A phenylalanine on one helix of the target, an ABM domain-containing protein from unclassified Chloroflexota, lay at the heart of the site, beneath the nanobody's CDR3 loop. Every structure here, and every reported gain, loss or tie, was a computational estimate rather than a measurement.

Target: MGENNMVVVQNRITAPASMAERIEHGFGQHSNLNEQPGFVSFKLLKATQAPGVAEDEVLYIASTEWESMEAYEAWRSGDAFARAHSGGQGPMRATLEIFEVKVTR

Starting nanobody: QVQLVESGGGLVQAGGSLRLSCAASGRTLDNYIIGWFRQAPGKEREIVGAIIWSSGRTYYADSVRGRVTISRDYAQNTVYLQMNSLKPEDTAVYYCAALNDLLYPFLESPDLYDYWGQGTQVTVSS

In silico complex, binder last:
Amino acid sequence: MGENNMVVVQNRITAPASMAERIEHGFGQHSNLNEQPGFVSFKLLKATQAPGVAEDEVLYIASTEWESMEAYEAWRSGDAFARAHSGGQGPMRATLEIFEVKVTR
Amino acid sequence: QVQLVESGGGLVQAGGSLRLSCAASGRTLDNYIIGWFRQAPGKEREIVGAIIWSSGRTYYADSVRGRVTISRDYAQNTVYLQMNSLKPEDTAVYYCAALNDLLYPFLESPDLYDYWGQGTQVTVSS
């Protein structure tokens, strides 16, 4: 009976390697995310091995997990998430991808 | 590249009001959140509030809720911070900054903002 309707929302972030400490500090700062209804977890992942990442760049995944798409949508800004595509043009470039969790073991 | 310039700072009496402006140039703000931050001497930058440029939706830090209003003039590419009921504790350098709007969950984190203005001083005398 433990149906998993969970979703995972990932920001894929590419940036100059010189920004690594700033990015890690920024995502480690306080936020109200843990207090949002239906929020499950947050992880900042740093790629140690990824094709297509330049030697002078770093790749991060800022990954949030939610109990359901409805929980995520209740929290998100409607305007900011109308675009499931690349948005950034600064030194920290980001794309957003959203996944349904289909299998858990 | 986005360039941001704050203006409107100055000396004001406690209980008074002040409106700050953040003029943007270089490109449209369509994919950005504009945040207002402040930094008092000896403290870290802290969020005051933010506005999603495309929709006009706003966020306010608990410490200032009810005393500030953020708005935008879409045609002039400018964001405003209206501050009322000012207290000496509001004395700080105020900055506007631009964040990729895909990162809105982390809008309180100054380190994730791509572009920053030079800041404008607000001093509230008792």

Numbering ran sequentially along each chain. Mutated positions belonged to the nanobody and lay in CDR3 unless noted; the residues they touched belonged to the target.

The first step changed L to V at position 103 and S to N at position 109. The leucine had rested on N11, and the serine had hydrogen-bonded to Q29 and the G26 backbone. The variant scored below the starting design, which remained the running best. No reliable pose emerged, so neither mutation could be singled out.

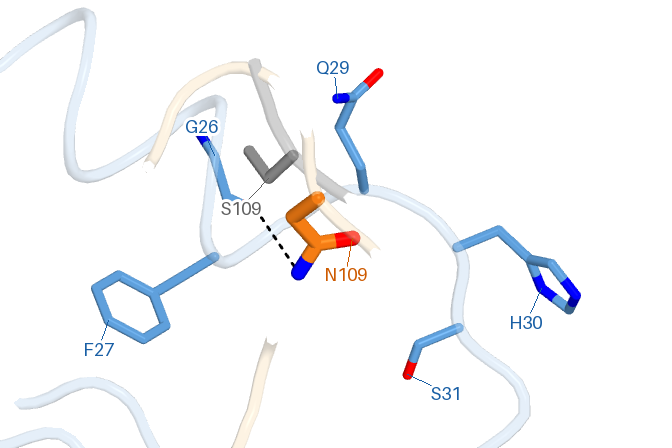
S to N at position 109 near target G26, Q29 and H30, with the old side chain gray, the new one orange and the target blue. These views use one predicted model apiece and draw its polar contacts as dashes; some don't hold up in repeat predictions, and the text doesn't count them.

Next came F to W at position 106, which had packed against F27, L33 and F42, and D to L at position 114, which had only grazed R22 and G90 through M92. Superior by the score, this pair became the running best. Tryptophan additionally reached A62 and T64, while leucine settled on P91 and M92. Either fuller packing or exchanging a charge for a nonpolar group could have helped.

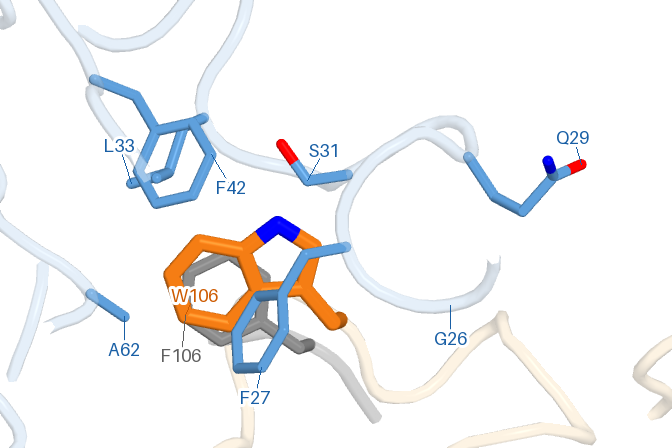
F to W at position 106 among target F27, L33, F42 and A62.

The third step combined N to S at position 31 (CDR1), N to R at 100, P to W at 105 and Y to Q at 113. The asparagines had made only glancing contacts, proline had lain on L33 and W75, and tyrosine's backbone had bonded to R22. It scored far below the running best. The pose was uncertain, though crowding by tryptophan was one possibility.

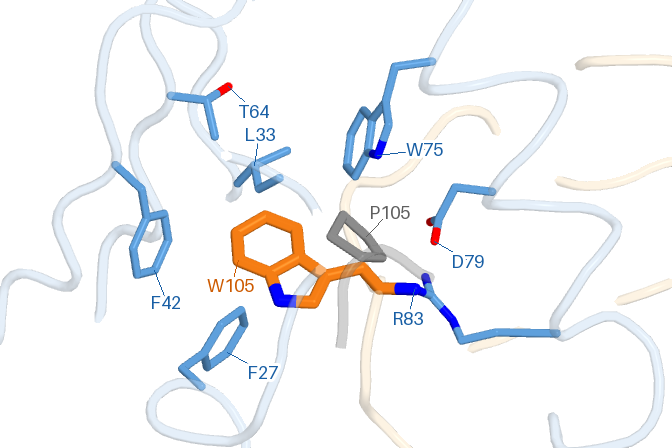
P to W at position 105 near target L33 and W75.

The fourth step paired W to V at position 106, in the F27 pocket, with E to T at position 108, which had brushed H30. The result was far inferior by the score. No dependable complex was predicted; valine was probably too short to fill the pocket.

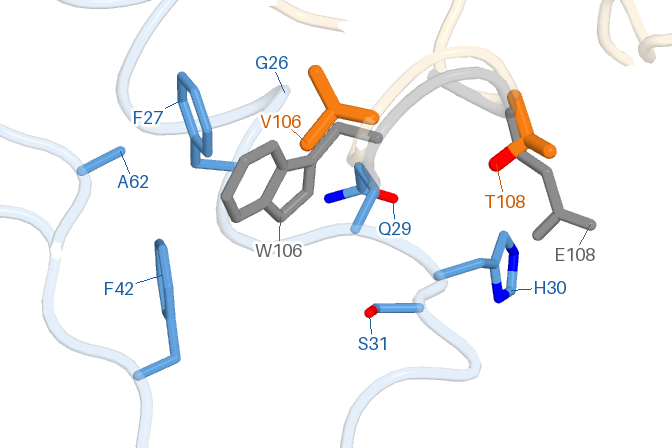
W to V at position 106 and E to T at 108 near target F27, H30 and F42.

In the fifth step, L to N at position 102 accompanied P to S at position 105. Leucine had covered A84, H85 and A94 through L96, with a backbone bond to N11; proline had touched L33 and W75. This scored above the running best and replaced it. Asparagine added hydrogen bonds to H85 and the A94 backbone, and serine added one to W75. Small polar groups apparently satisfied partners that the nonpolar side chains could not.

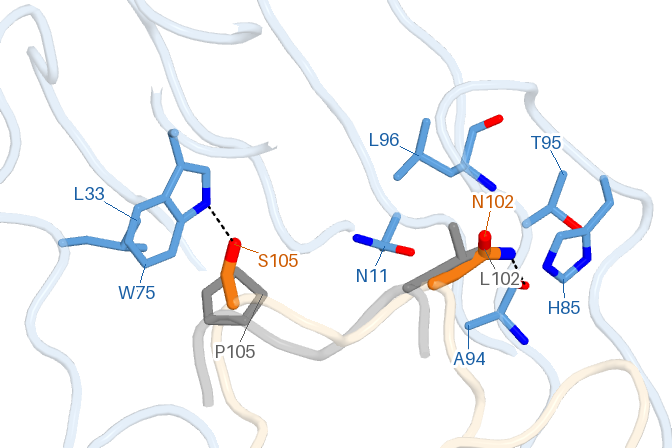
L to N at position 102 and P to S at 105 with target N11, W75, H85 and A94.

The sixth step made W to Y at position 106, in the pocket, and L to I at position 114, on P91 and M92. The score was about level, so the running best stood. Tyrosine met F27, H30 and F42, and isoleucine kept leucine's partners, suggesting that similar side chains could serve.

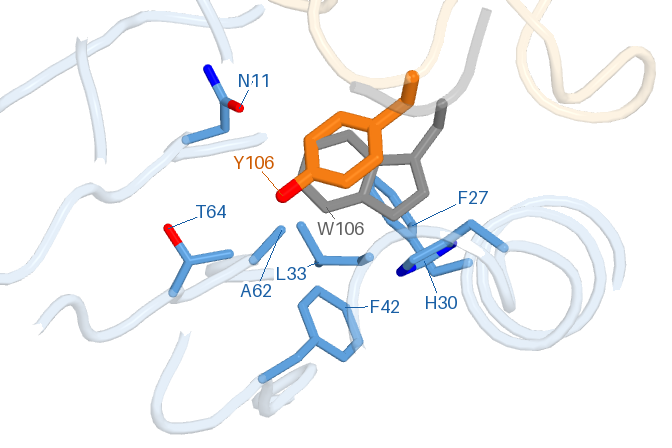
W to Y at position 106 near target F27, H30 and F42.

The seventh step brought R to N at position 57 (CDR2), N to D at 100, D to M at 101 and S to A at 109. The old residues had hydrogen-bonded to S77, G87, H85 and G26, respectively. The combination was superior by the score and was carried forward. Positions 57 and 101 lost steady contact and 109 kept little, but aspartate bonded to the G88 and A94 backbones, and the nanobody's CDR1 residues N31 and Y32 engaged G87 and G88. A closer hold on this glycine-rich loop plausibly outweighed the losses.

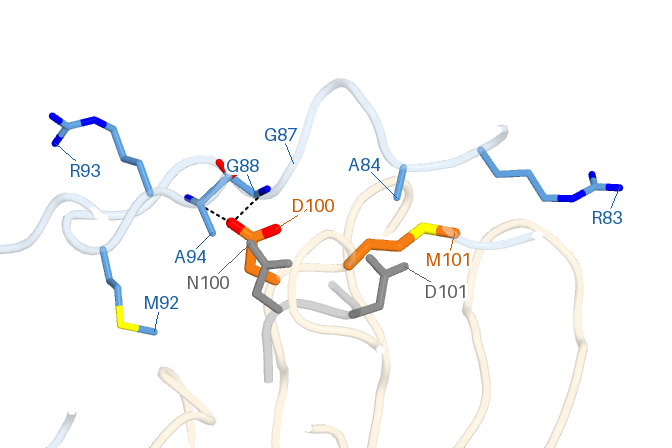
N to D at position 100 and D to M at 101 near target G87, G88 and A94.

The eighth step tried W to I at position 106, whose ring now also bonded to N11, and P to L at position 110, which had leaned on Q29. The variant scored far below the running best. Its placement was unreliable, as with valine, hinting that the pocket needed an aromatic ring.

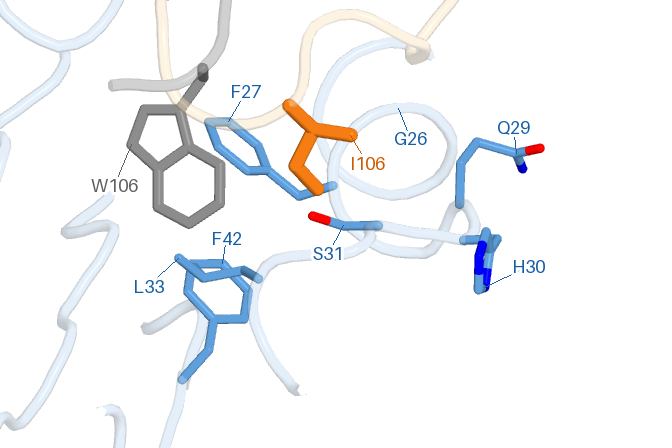
W to I at position 106 near target F27, H30, L33 and F42.

The ninth step introduced Y to K at position 59 (CDR2), L to F at 103, A to F at 109 and Y to G at 115. Only the leucine had made substantial contact, with N11, I13 and A94. By the score, this was far inferior. No convincing pose resulted; either phenylalanine might have been too bulky.

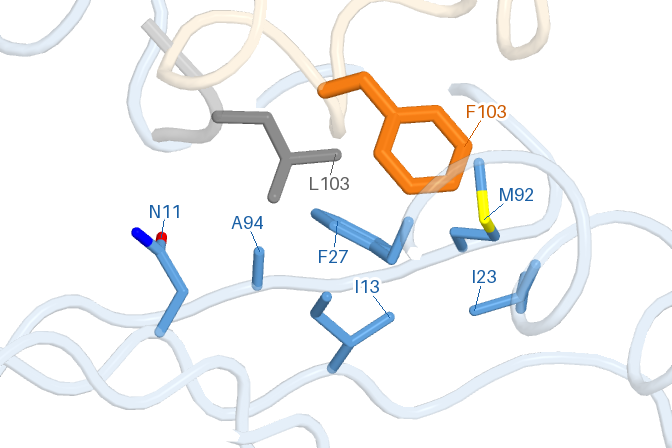
L to F at position 103 near target N11, I13 and A94.

The tenth step joined M to A at position 101, which had lacked a steady partner, with W to F at position 106, in the pocket. It scored about even with the running best, which was retained. Alanine skimmed A84, and phenylalanine packed on F27, H30, F42 and A62 without the N11 bond. An aromatic ring thus seemed to matter more than tryptophan itself.

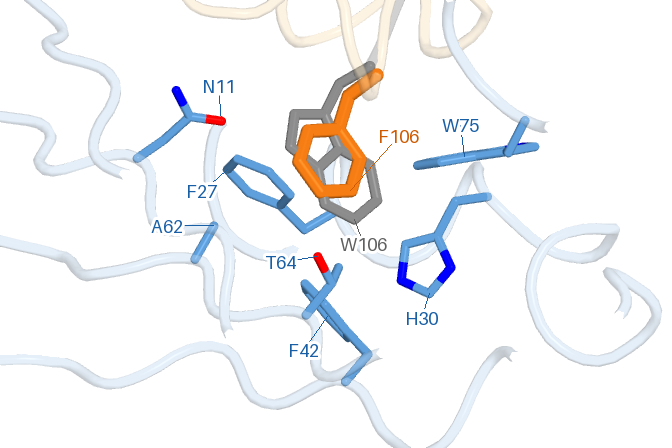
W to F at position 106 among target F27, H30, F42 and A62.

In the eleventh step, Y to N at position 32 (CDR1) came with E to L at position 108. Tyrosine had engaged G88 and Q89, and glutamate had formed a salt bridge with R76. The pair scored below the running best. Leucine found the target's H30 and S31, but position 32 disengaged and the nanobody's N31 released G87. Losing the charge pair or the hold on the loop could explain the decline.

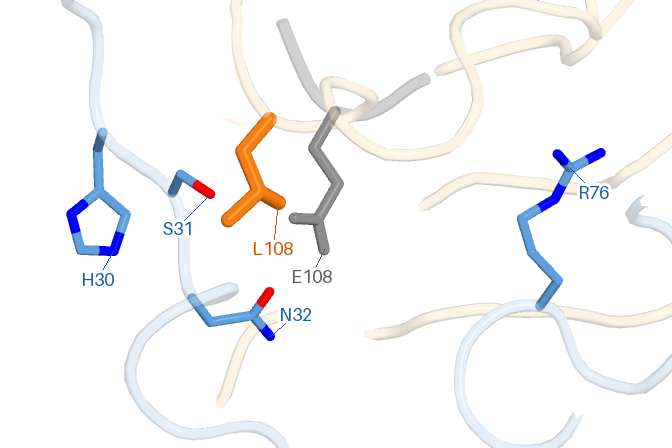
E to L at position 108 near target H30, S31 and R76.

The twelfth step made Y to F at position 104, which had packed on R76 and bonded to the S77 backbone, and A to K at position 109, barely in reach of G26 and Q29. It proved inferior by the score. Lysine bonded to the G26 backbone, while phenylalanine touched R76 and L96 but lost the S77 bond. The missing hydroxyl was a plausible cause.

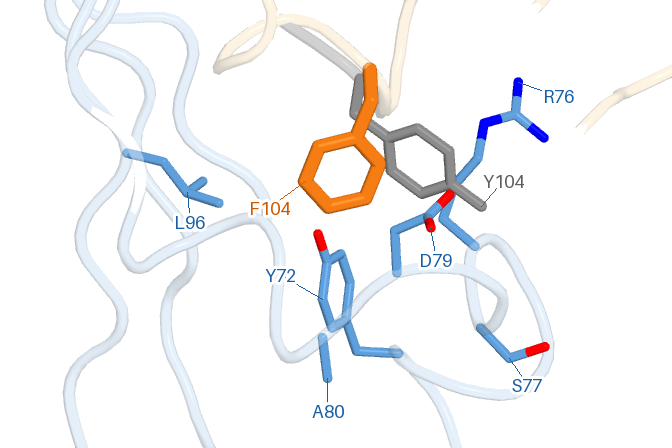
Y to F at position 104 near target R76, S77 and L96.

The thirteenth step changed Y to Q at position 104, beside R76 and S77, and Y to M at position 113, backbone-bonded to R22. This scored far below the running best. The pose was unresolved, although glutamine would have lacked a flat ring to lay against the arginine.

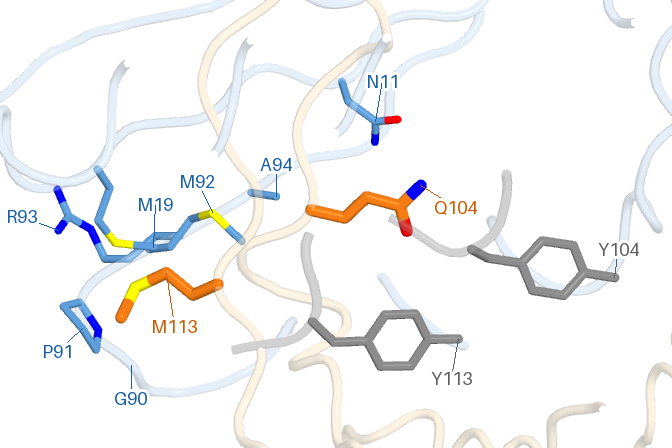
Y to Q at position 104 and Y to M at 113, laid onto the earlier design's pose, with target N11, M19, P91 and M92.

The fourteenth step combined P to K at position 110, on Q29, with D to E at position 111, which had bonded to R22, H25 and Q29. The score placed it below the running best. Lysine found no steady partner, and glutamate kept R22 and H25 but lost Q29. Proline's rigidity and aspartate's shorter reach may have suited this turn better.

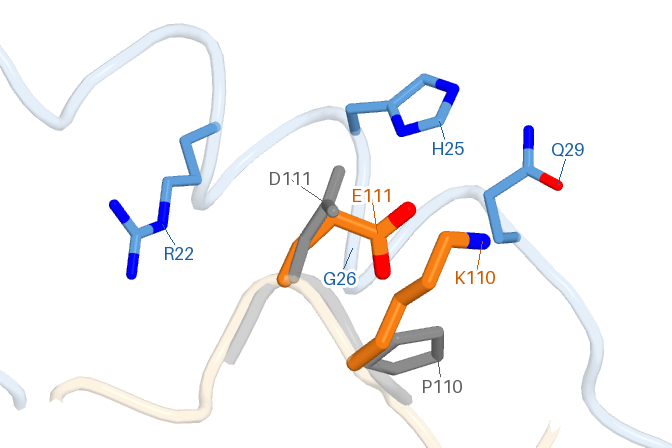
P to K at position 110 and D to E at 111 with target R22, H25 and Q29.

The fifteenth step made D to N at position 100, N to L at 102, S to G at 105 and D to Y at 111. The old residues had bonded to G88 and A94; N11 and A94; Y72 and R76; and R22, H25 and Q29, respectively. The variant was far inferior by the score. Tyrosine kept the backbone bonds at 111, but the others vanished, suggesting that this polar network had mattered collectively.

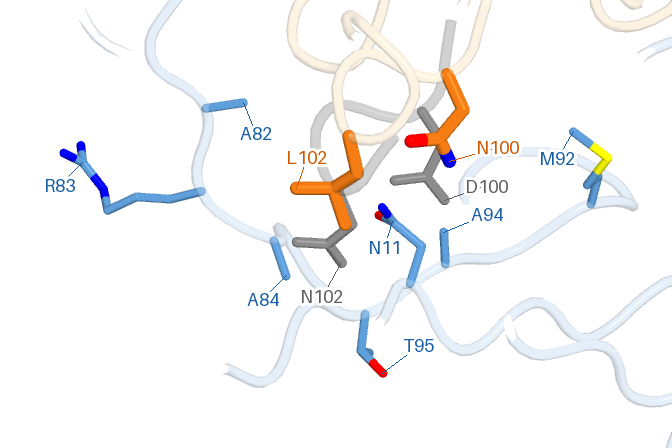
D to N at position 100 and N to L at 102 near target N11, A84 and A94.

The sixteenth step changed L to K at position 103, Y to P at 104, L to I at 112 and L to W at 114. These had packed, in order, on N11, I13 and A94; R76; I23, G26 and F27; and G90 and P91. It scored far below the running best. No trustworthy pose appeared; burying lysine's charge or kinking the loop with proline could have contributed.

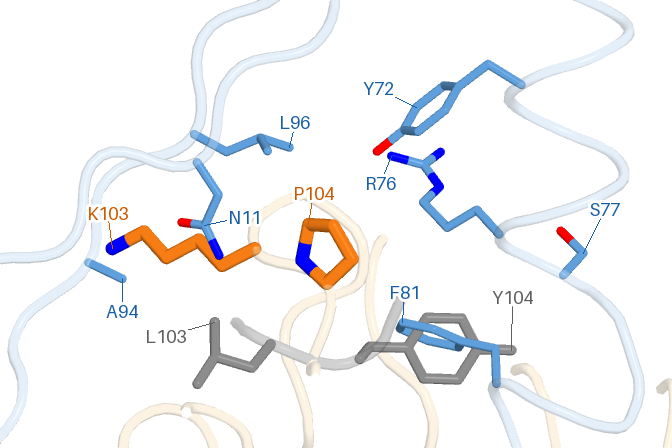
L to K at position 103 and Y to P at 104 near target N11, R76 and A94.

The best design overall came from the seventh step and included the mutations from the second and fifth. It scored far above the start, with a confidently predicted interface.

Best design: QVQLVESGGGLVQAGGSLRLSCAASGRTLDNYIIGWFRQAPGKEREIVGAIIWSSGNTYYADSVRGRVTISRDYAQNTVYLQMNSLKPEDTAVYYCAALDMNLYSWLEAPDLYLYWGQGTQVTVSS

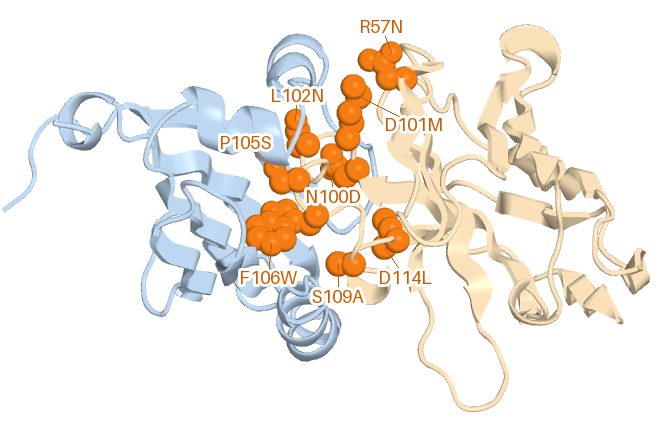
The whole final complex, with the target pale blue, the nanobody pale orange and side chains differing from the start as orange spheres.

The predictions favored an aromatic residue at nanobody position 106, in the target's F27 and F42 pocket, supported by leucines at 103 and 112 and leucine or isoleucine at 114. Around that core they favored small hydrogen-bonding residues: aspartate at 100 and asparagine at 102 for exposed target backbone, serine at 105, and aspartate at 111 for H25. Tyrosines at 32 and 104 and glutamate at 108 held the rim, while proline at 110 and tyrosine at 113 appeared worth keeping. The predictions disfavored branched aliphatic residues at 106, larger side chains at 109, and loss of the polar network. Because mutations always came in groups, each preference remained an inference.